# Editing a minibinder against ribosome-binding factor A

The target is bacterial ribosome-binding factor A: MARIRIGRLESELTKIITRTISAKLRDKNLAFITIRNLELSNDMSYAKIFYTFIGKMNKKNVQTALEKSSGVFKSEIAKAKFMRKIPNLIFQFDDISEKTRSLDDIFEKIHAEQDKNENT

The starting binder is an 80-residue helical miniprotein: MSPRELERELRRAARFFEEHPEHKLDPLATTFLRFARISFEEGEDYDDAAEEFADAVDLSRRRVEELFRYVLREFRRLLQ

The predicted pose of the binder on its target:
């Protein structure tokens, strides 16, 4: 029961954080962020948000911009009215090679589809 | 397609994928839509936004154009 509820809240929080970056924030530096995972503490006092970014961004500047935007994130979470207490948001950069592999994958997919369409 | 039509289609695609998180795009495509949307709201046209994006992620302009076509094709496919 408690684990199912936490997982549902994590999913909802992830949606709101992602939408806020896409729809509410007007900082081009934040456009490059991908939310990898979100872990809500059992007492719901904090949410750890793991992110990566694409491009030649300065990690410290991205981290600072996320922290400065915390009020906007919390305001959007409050508007959704699915939590009584709004957790503290802890943004943590997650440096993994998946973003590099993902770039290779998408262009390979695009080129394979282009070759098929040209032959048809 | 004219530059204005390109901008309109990209704005529609950005809103669609924002509202439909179940249809995940590749991270690069998502980043492109976010960046383009902000650029258009700041008054940049498609060509300026695409050039700036290409520089930011170290891609050729040709690859950005390929990405754009891919995004629009995915958007149209999912509208059906």
């Amino acid at each position: 029961m408690a684990r199912i509820r936490i997982g549902r809240l994590e999913s909802e929080l992830t949606k709101i954080i992602t939408r806020t970056i896409s729809a509410k924030l007007r900082d081009k530096n934040l456009a490059f962020i991908t939310i990898r995972n979100l872990e809500l503490s059992n007492d719901m006092s904090y949410a750890k948000i793991f992110y990566t970014f694409i491009g030649k961004m300065n990690k410290k500047n991205v981290q600072t911009a996320l922290e400065k935007s915390s009020g906007v994130f919390k305001s959007e979470i409050a508007k959704a009215k699915f939590m009584r207490k709004i957790p503290n948001l802890i943004f943590q950069f997650d440096d993994i090679s998946e973003k590099t592999r993902s770039l290779d994958d998408i262009f390979e997919k695009i080129h394979a589809e282009q070759d098929k369409n040209e032959n048809t | 397609m004219s530059p204005r039509e390109l901008e309109r289609e990209l704005r529609r695609a950005a809103r669609f994928f924002e509202e439909h998180p179940e249809h995940k795009l590749d991270p690069l495509a998502t980043t492109f839509l976010r960046f383009a949307r902000i650029s258009f709201e700041e008054g940049e046209d498609y060509d300026d936004a695409a050039e700036e994006f290409a520089d930011a992620v170290d891609l050729s302009r040709r690859r950005v154009e390929e990405l754009f076509r891919y995004v629009l094709r995915e958007f149209r496919r999912l509208l059906q």

The binder's helix 2 lies along the target from Ile21 to Ile33, a stretch that includes Arg26, Lys28 and Phe32. Helix 3 meets target Phe32 and the loop at Gly55 and Lys56, while helix 4 rests on the target's C-terminal helix, from Ile106 to Glu113.

All structures and outcomes here are computed predictions, not measurements. Each round edits the binder and compares the result with the parent, the best design so far.

## The binder's loops and their neighbours

Round 1 makes Asp26→Tyr. This loop aspartate sits against target Ile106 and forms a salt bridge with Lys109. It would seem that the edit leaves predicted affinity lower. The variant cannot be placed reliably, so its contacts are unknown, but a bulky neutral ring may fit poorly where a short acid sat.

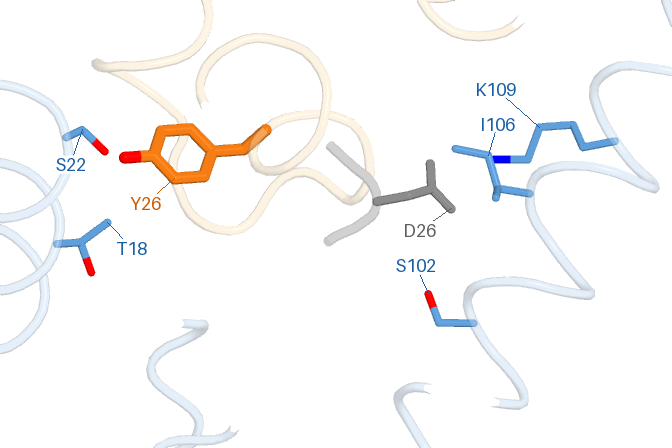
Asp26→Tyr, overlaid on the parent's pose near target Ile106 and Lys109, with the old side chain gray, the new one orange and target residues blue. Only one of the repeated predictions is pictured each time, with dashes for its possible hydrogen bonds; the text follows the consensus of the predictions, so the two can differ.

Round 2 combines Asp58→Val and Arg73→Lys. Asp58, in a loop, only grazes target Lys56, while Arg73 on helix 4 lies against target Glu113 and pairs with its charge. In silico, the variant's affinity declines relative to the parent. No dependable pose emerges. Lysine keeps the charge but has less reach, and valine removes an acid near a target lysine, so either could be responsible.

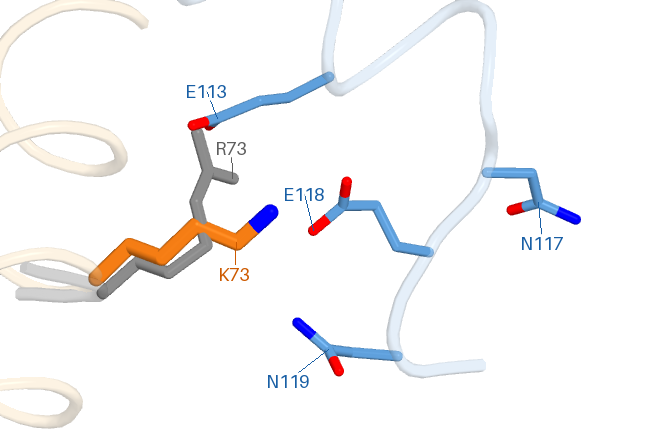
Arg73→Lys beside target Glu113.

Round 3 tries Val57→Met at the end of helix 3, where the valine nestles against target Phe32 and Gly55. Computed affinity after the edit stands below that of the parent. The binding geometry is uncertain, but the space may suit a compact side chain better than a long, flexible one.

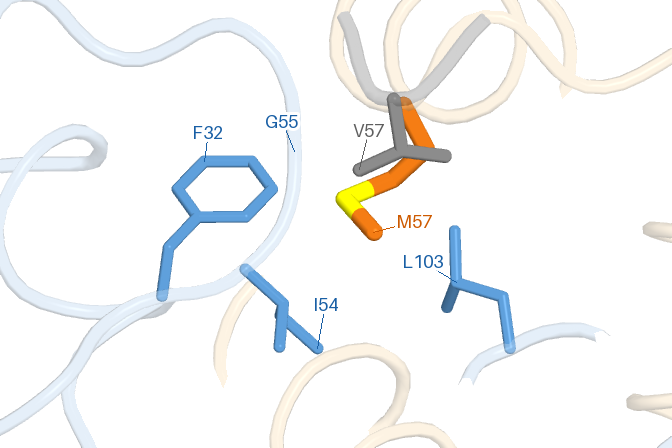
Val57→Met near target Phe32, Ile54 and Gly55.

## Target Lys28, Phe32 and the C-terminal helix

Round 4 makes Glu42→Gln on helix 2 and Glu52→Gln on helix 3. Both glutamates form salt bridges with target Lys28. According to the prediction, the pair makes the binder no better or worse at holding the target. Gln52 hydrogen-bonds to Lys28 and Gln42 to the backbone of target Arg26, while binder Arg34 loses its backbone bond to target Ala31. Polar replacements may suffice because binder Glu44 still offers Lys28 a negative charge. The parent is unchanged.

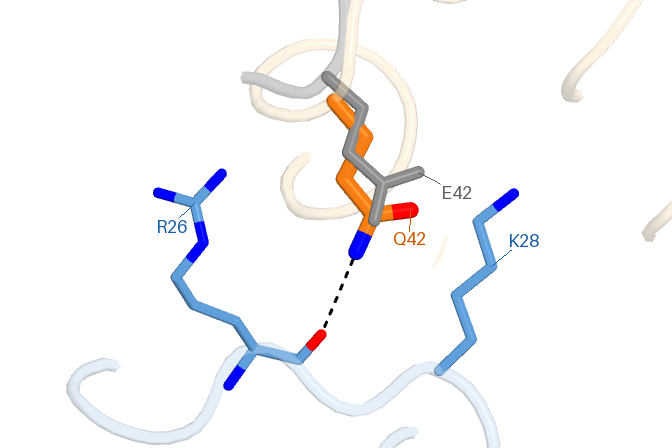
Glu42→Gln with target Arg26 and Lys28.

Round 5 brings together Val57→Tyr, Arg63→Asp and Tyr70→Glu. Val57 touches target Phe32 and Gly55. On helix 4, Arg63 leans on target Phe107, and Tyr70 covers Ile106, Lys109 and Ile110, hydrogen-bonding to the lysine. With these edits in place, predicted binding is far weaker than for the parent, and no convincing complex forms in the model. Crowding at position 57 and new acids facing hydrophobic surface are plausible causes that cannot be separated.

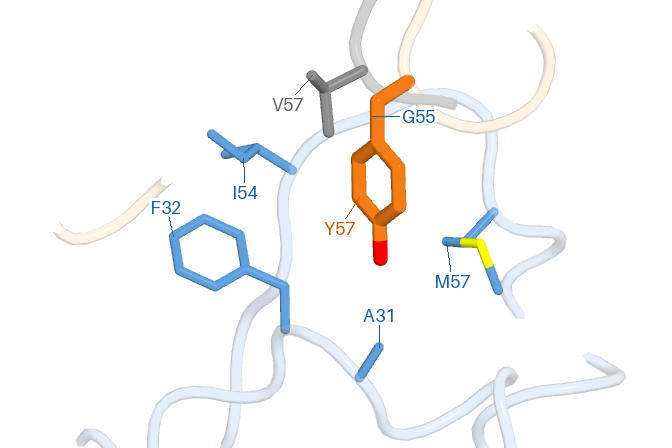
Val57→Tyr near target Phe32, Ile54 and Gly55.

Round 6 makes Tyr70→Phe alone, removing the hydroxyl from the ring that covers target Ile106, Lys109 and Ile110. It would seem that this leaves predicted affinity about where it was. Phe70 still rests on Lys109 and Ile110, without the hydrogen bond or the Ile106 contact. The ring probably matters more than its hydroxyl. The parent keeps its tyrosine.

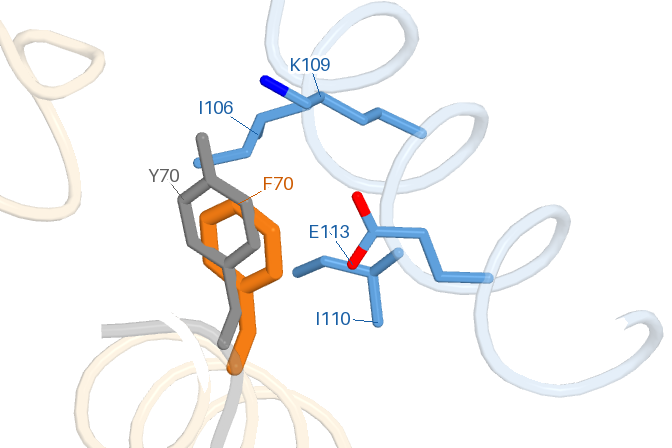
Tyr70→Phe against target Ile106, Lys109 and Ile110.

Round 7 pairs Phe35→Asp with Ile38→Phe on helix 2. Phe35 lies against target Lys28 and Phe32, and Ile38 against Lys28. In silico, affinity falls far below the parent's, with no trustworthy pose to inspect. Burying an acid beside Phe32 could be costly, and a ring at position 38 could crowd the target's loop.

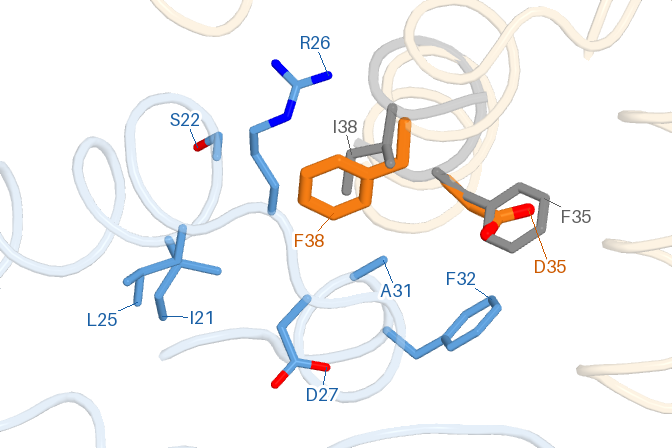
Phe35→Asp and Ile38→Phe near target Arg26, Ala31 and Phe32.

Round 8 makes Arg37→Tyr and Tyr70→Trp. Arg37, on helix 2, sits near the like charge of target Arg26, and Tyr70 covers the patch around target Ile110. Modelled affinity after these edits stands below that of the parent. The variant's placement is unresolved. Tryptophan may be too large for the patch, or Arg37 may be more useful than its charge suggests.

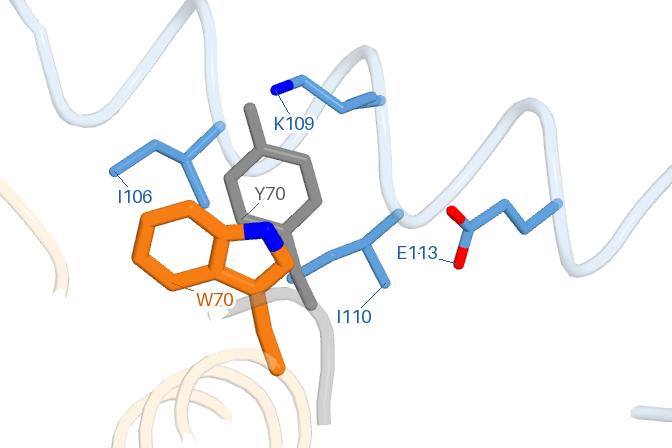
Tyr70→Trp near target Ile106, Lys109, Ile110 and Glu113.

## Helix 1 and the contacts on either side

Round 9 tries Glu18→Ala on helix 1, where the glutamate rests against target Ala23. According to the prediction, the edit makes the binder better at holding the target. Ala18 touches target Ser22. Binder Arg37 now contacts Ala23 and hydrogen-bonds to the backbone of Ser22 and Leu25, although binder Val57 loses touch with Gly55. Trimming the glutamate probably frees Arg37 to reach those backbone carbonyls. This variant becomes the parent.

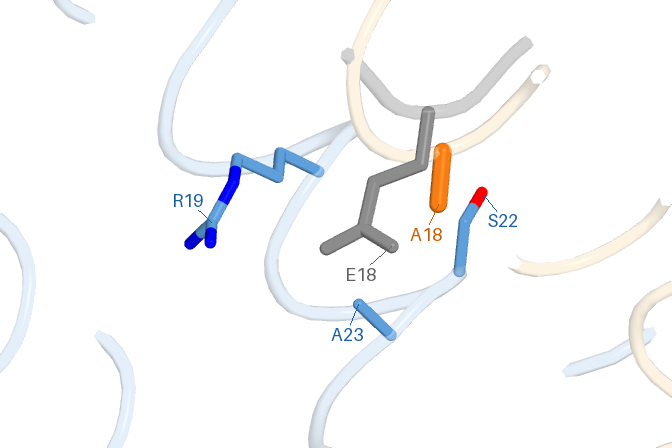
Glu18→Ala beside target Arg19, Ser22 and Ala23.

Round 10 introduces Glu19→Trp, Asp26→Trp and Ile38→Trp. In the new parent, Glu19 pairs with target Arg19, Asp26 meets Ile106 and Lys109, and Ile38 lies on Arg26 and Lys28. With the tryptophans in place, computed binding is far weaker than for the parent. The model finds no reliable arrangement. Excess bulk would fit the earlier rounds with rings at positions 26 and 38, though lost salt bridges may also contribute.

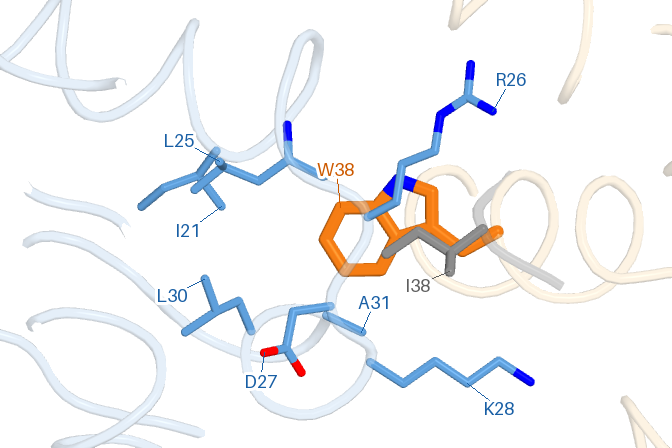
Ile38→Trp near target Leu25, Arg26 and Lys28.

Round 11 makes Glu41→Leu on helix 2, replacing a salt-bridge partner of target Arg26. It would seem that the edit leaves predicted affinity essentially unchanged. Leu41 lies against Arg26, and hydrogen bonds appear from binder Arg37 to the backbone of target Ala23 and from binder Tyr70 to Lys109. Arginine has a hydrocarbon stem, so nonpolar contact may make up for the lost charge pair. The parent keeps Glu41.

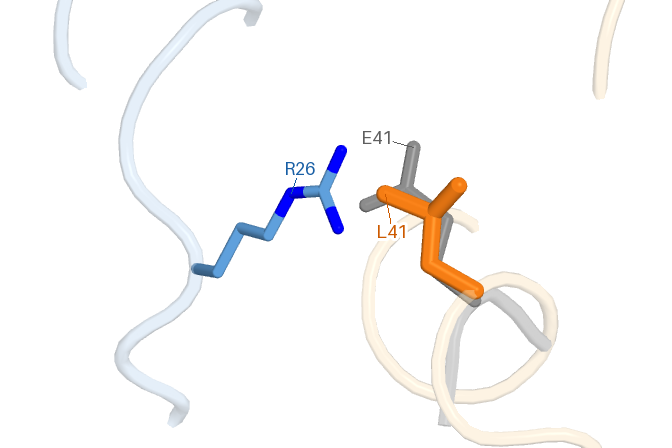
Glu41→Leu beside target Arg26.

Round 12 tries Arg63→Ile, where the helix 4 arginine leans on target Phe107. In silico, affinity declines relative to the parent. Ile63 still touches Phe107, but binder Leu28 no longer does, and binder Glu66 loses its hydrogen bond to target His111. A short, branched side chain may shift how the helices meet, so a more hydrophobic residue need not suit an aromatic partner better.

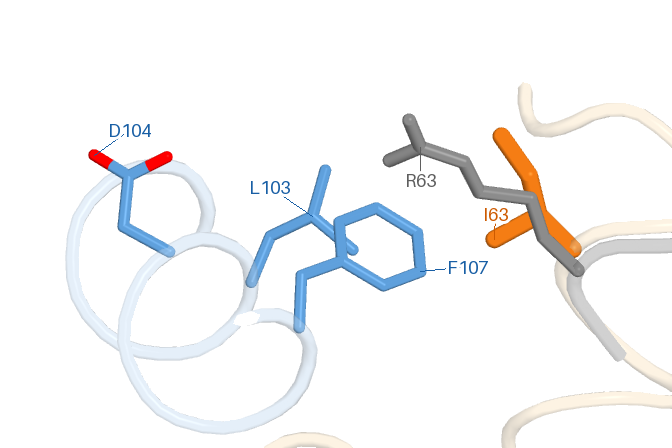
Arg63→Ile near target Leu103 and Phe107.

Round 13 combines Glu19→Val and Glu41→Ala, replacing the acids paired with target Arg19 and Arg26. Expected affinity after these edits stands below that of the parent. Neither new residue keeps a lasting contact with the target, though binder Val57 regains Gly55. Unlike leucine at position 41, these small side chains seem to offer nothing in exchange for the salt bridges. The share of each edit is unknown.

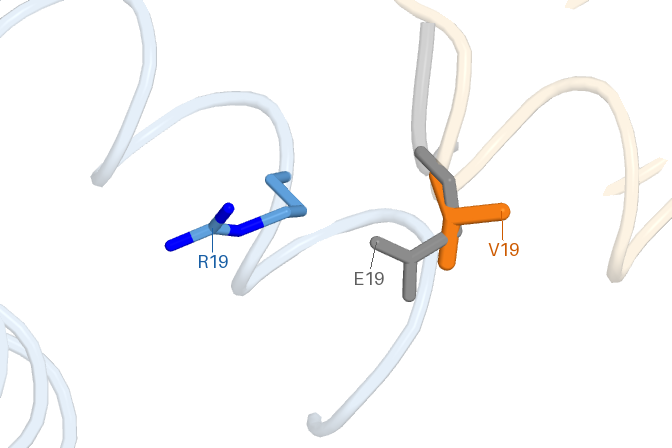
Glu19→Val beside target Arg19.

Round 14 makes Arg34→Met, Glu42→Pro and Arg63→Tyr. Arg34, on helix 2, fits against target Ile21, Ser22 and Ala31 and hydrogen-bonds to Ser22 and the Ile33 backbone. Glu42 pairs with target Lys28, and Arg63 leans on Phe107. According to the prediction, these edits make the binder much worse at holding the target, and its position is left uncertain. Methionine cannot reproduce arginine's hydrogen bonds and proline disrupts helices, but no single edit can be blamed.

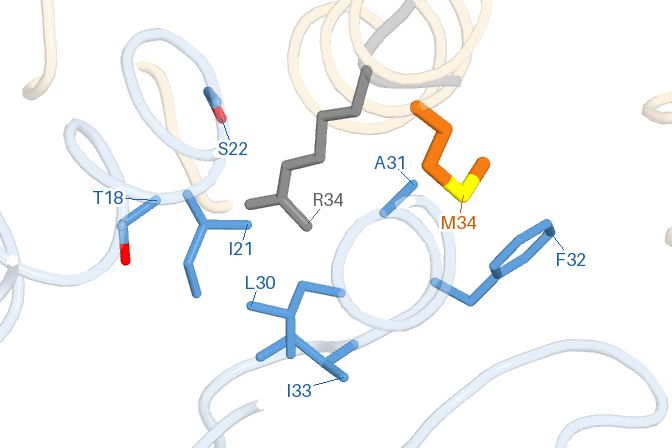
Arg34→Met, overlaid on the parent's pose near target Ile21, Ser22, Ala31 and Ile33.

## Helices 2 and 3 around target Phe32

Round 15 pairs Glu41→Leu with Ala56→Asn. Glu41 forms a salt bridge with target Arg26. Ala56, on helix 3, touches target Phe32 and makes a backbone-to-backbone hydrogen bond with Lys56. With both edits in place, predicted binding is stronger than for the parent. Leu41 rests on Arg26, Asn56 keeps the alanine's contacts, and binder Asp58 gains a salt bridge to target Lys56. Since Leu41 alone made little difference, Asn56 probably supplies the gain, by itself or with the leucine, perhaps by positioning the neighbouring loop. Both edits pass into the new parent.

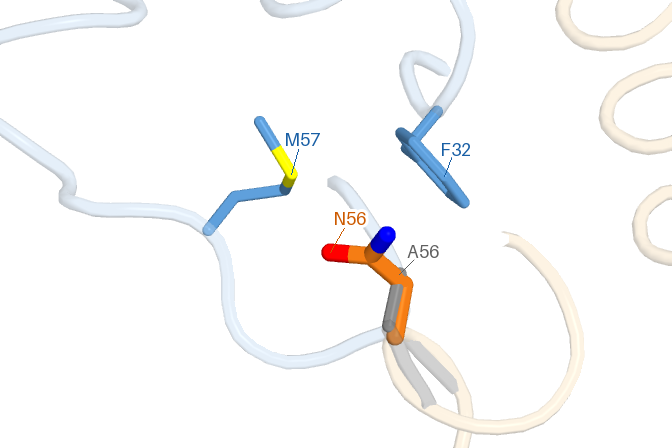
Ala56→Asn near target Phe32 and Met57.

Round 16 makes Thr31→Ala, Glu44→Asp and Phe53→Tyr. Thr31 on helix 2 touches target Phe32 and Ile54, Glu44 in a loop pairs with Lys28, and Phe53 on helix 3 lies against Phe32. It would seem that these edits leave predicted affinity higher. Binder Ala31 and Tyr53 keep contact with Phe32, the Ile54 contact goes, and Asp44 retains the salt bridge. Binder Phe35 gains contact with target Ala31, and binder Glu19 now packs against Arg19. Meanwhile binder Ala18 loses a contact with Ala23, and Asp26 its salt bridge to Lys109. The binder may settle slightly differently, but the contacts do not single out a cause. All three edits are kept.

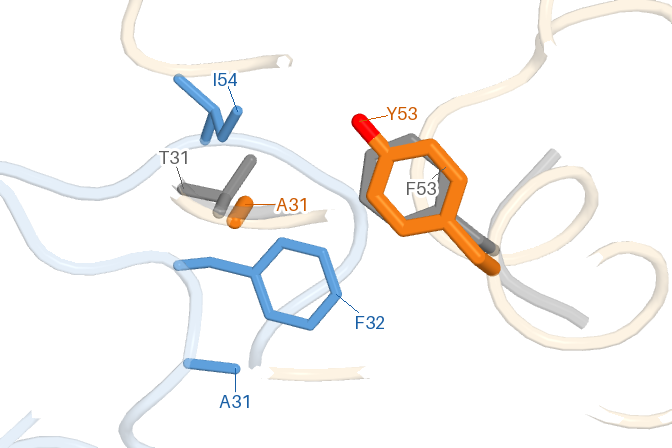
Thr31→Ala and Phe53→Tyr near target Ala31, Phe32 and Ile54.

## What the target asks of a binder

The best design overall carries Glu18→Ala, Thr31→Ala, Glu41→Leu, Glu44→Asp, Phe53→Tyr and Ala56→Asn. It has a confidently modelled interface and is predicted to bind far better than the starting design.

Its sequence is: MSPRELERELRRAARFFAEHPEHKLDPLATAFLRFARISFLEGDDYDDAAEEYADNVDLSRRRVEELFRYVLREFRRLLQ

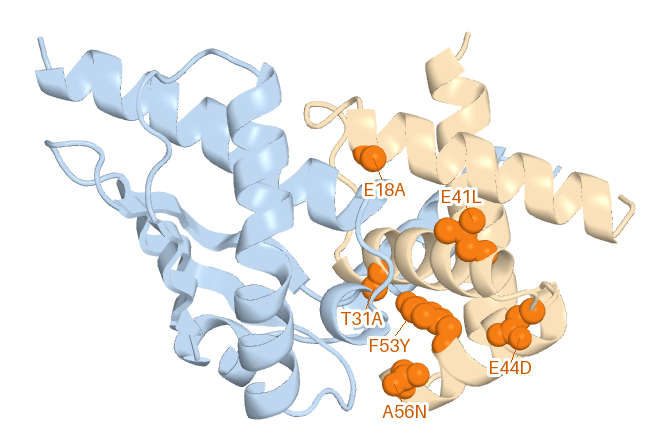
The final complex, with the target pale blue, the binder pale orange and side chains that differ from the start as orange spheres.

The predictions favor close packing around target Phe32, with aromatic rings at binder positions 35 and 53 and compact residues at 31, 56 and 57. Binder Arg34 and Arg37 hydrogen-bond to the target's backbone, and a small residue at 18 appears to give Arg37 room.

The target's basic residues are best given partners: binder Glu19 for Arg19, glutamate or leucine at 41 for Arg26, Asp58 for Lys56, and acidic or polar groups at 42, 44 and 52 for Lys28. On the target's C-terminal helix, the predictions favor binder Arg63 against Phe107 and tyrosine or phenylalanine at 70 over Lys109 and Ile110.

They disfavor a ring at binder position 26, a longer side chain at 57 and isoleucine at 63. Rings at 38, acids facing hydrophobic surface, proline in helix 2 and shrinking the residues at 19 and 41 also look best avoided, though that evidence comes only from combined edits.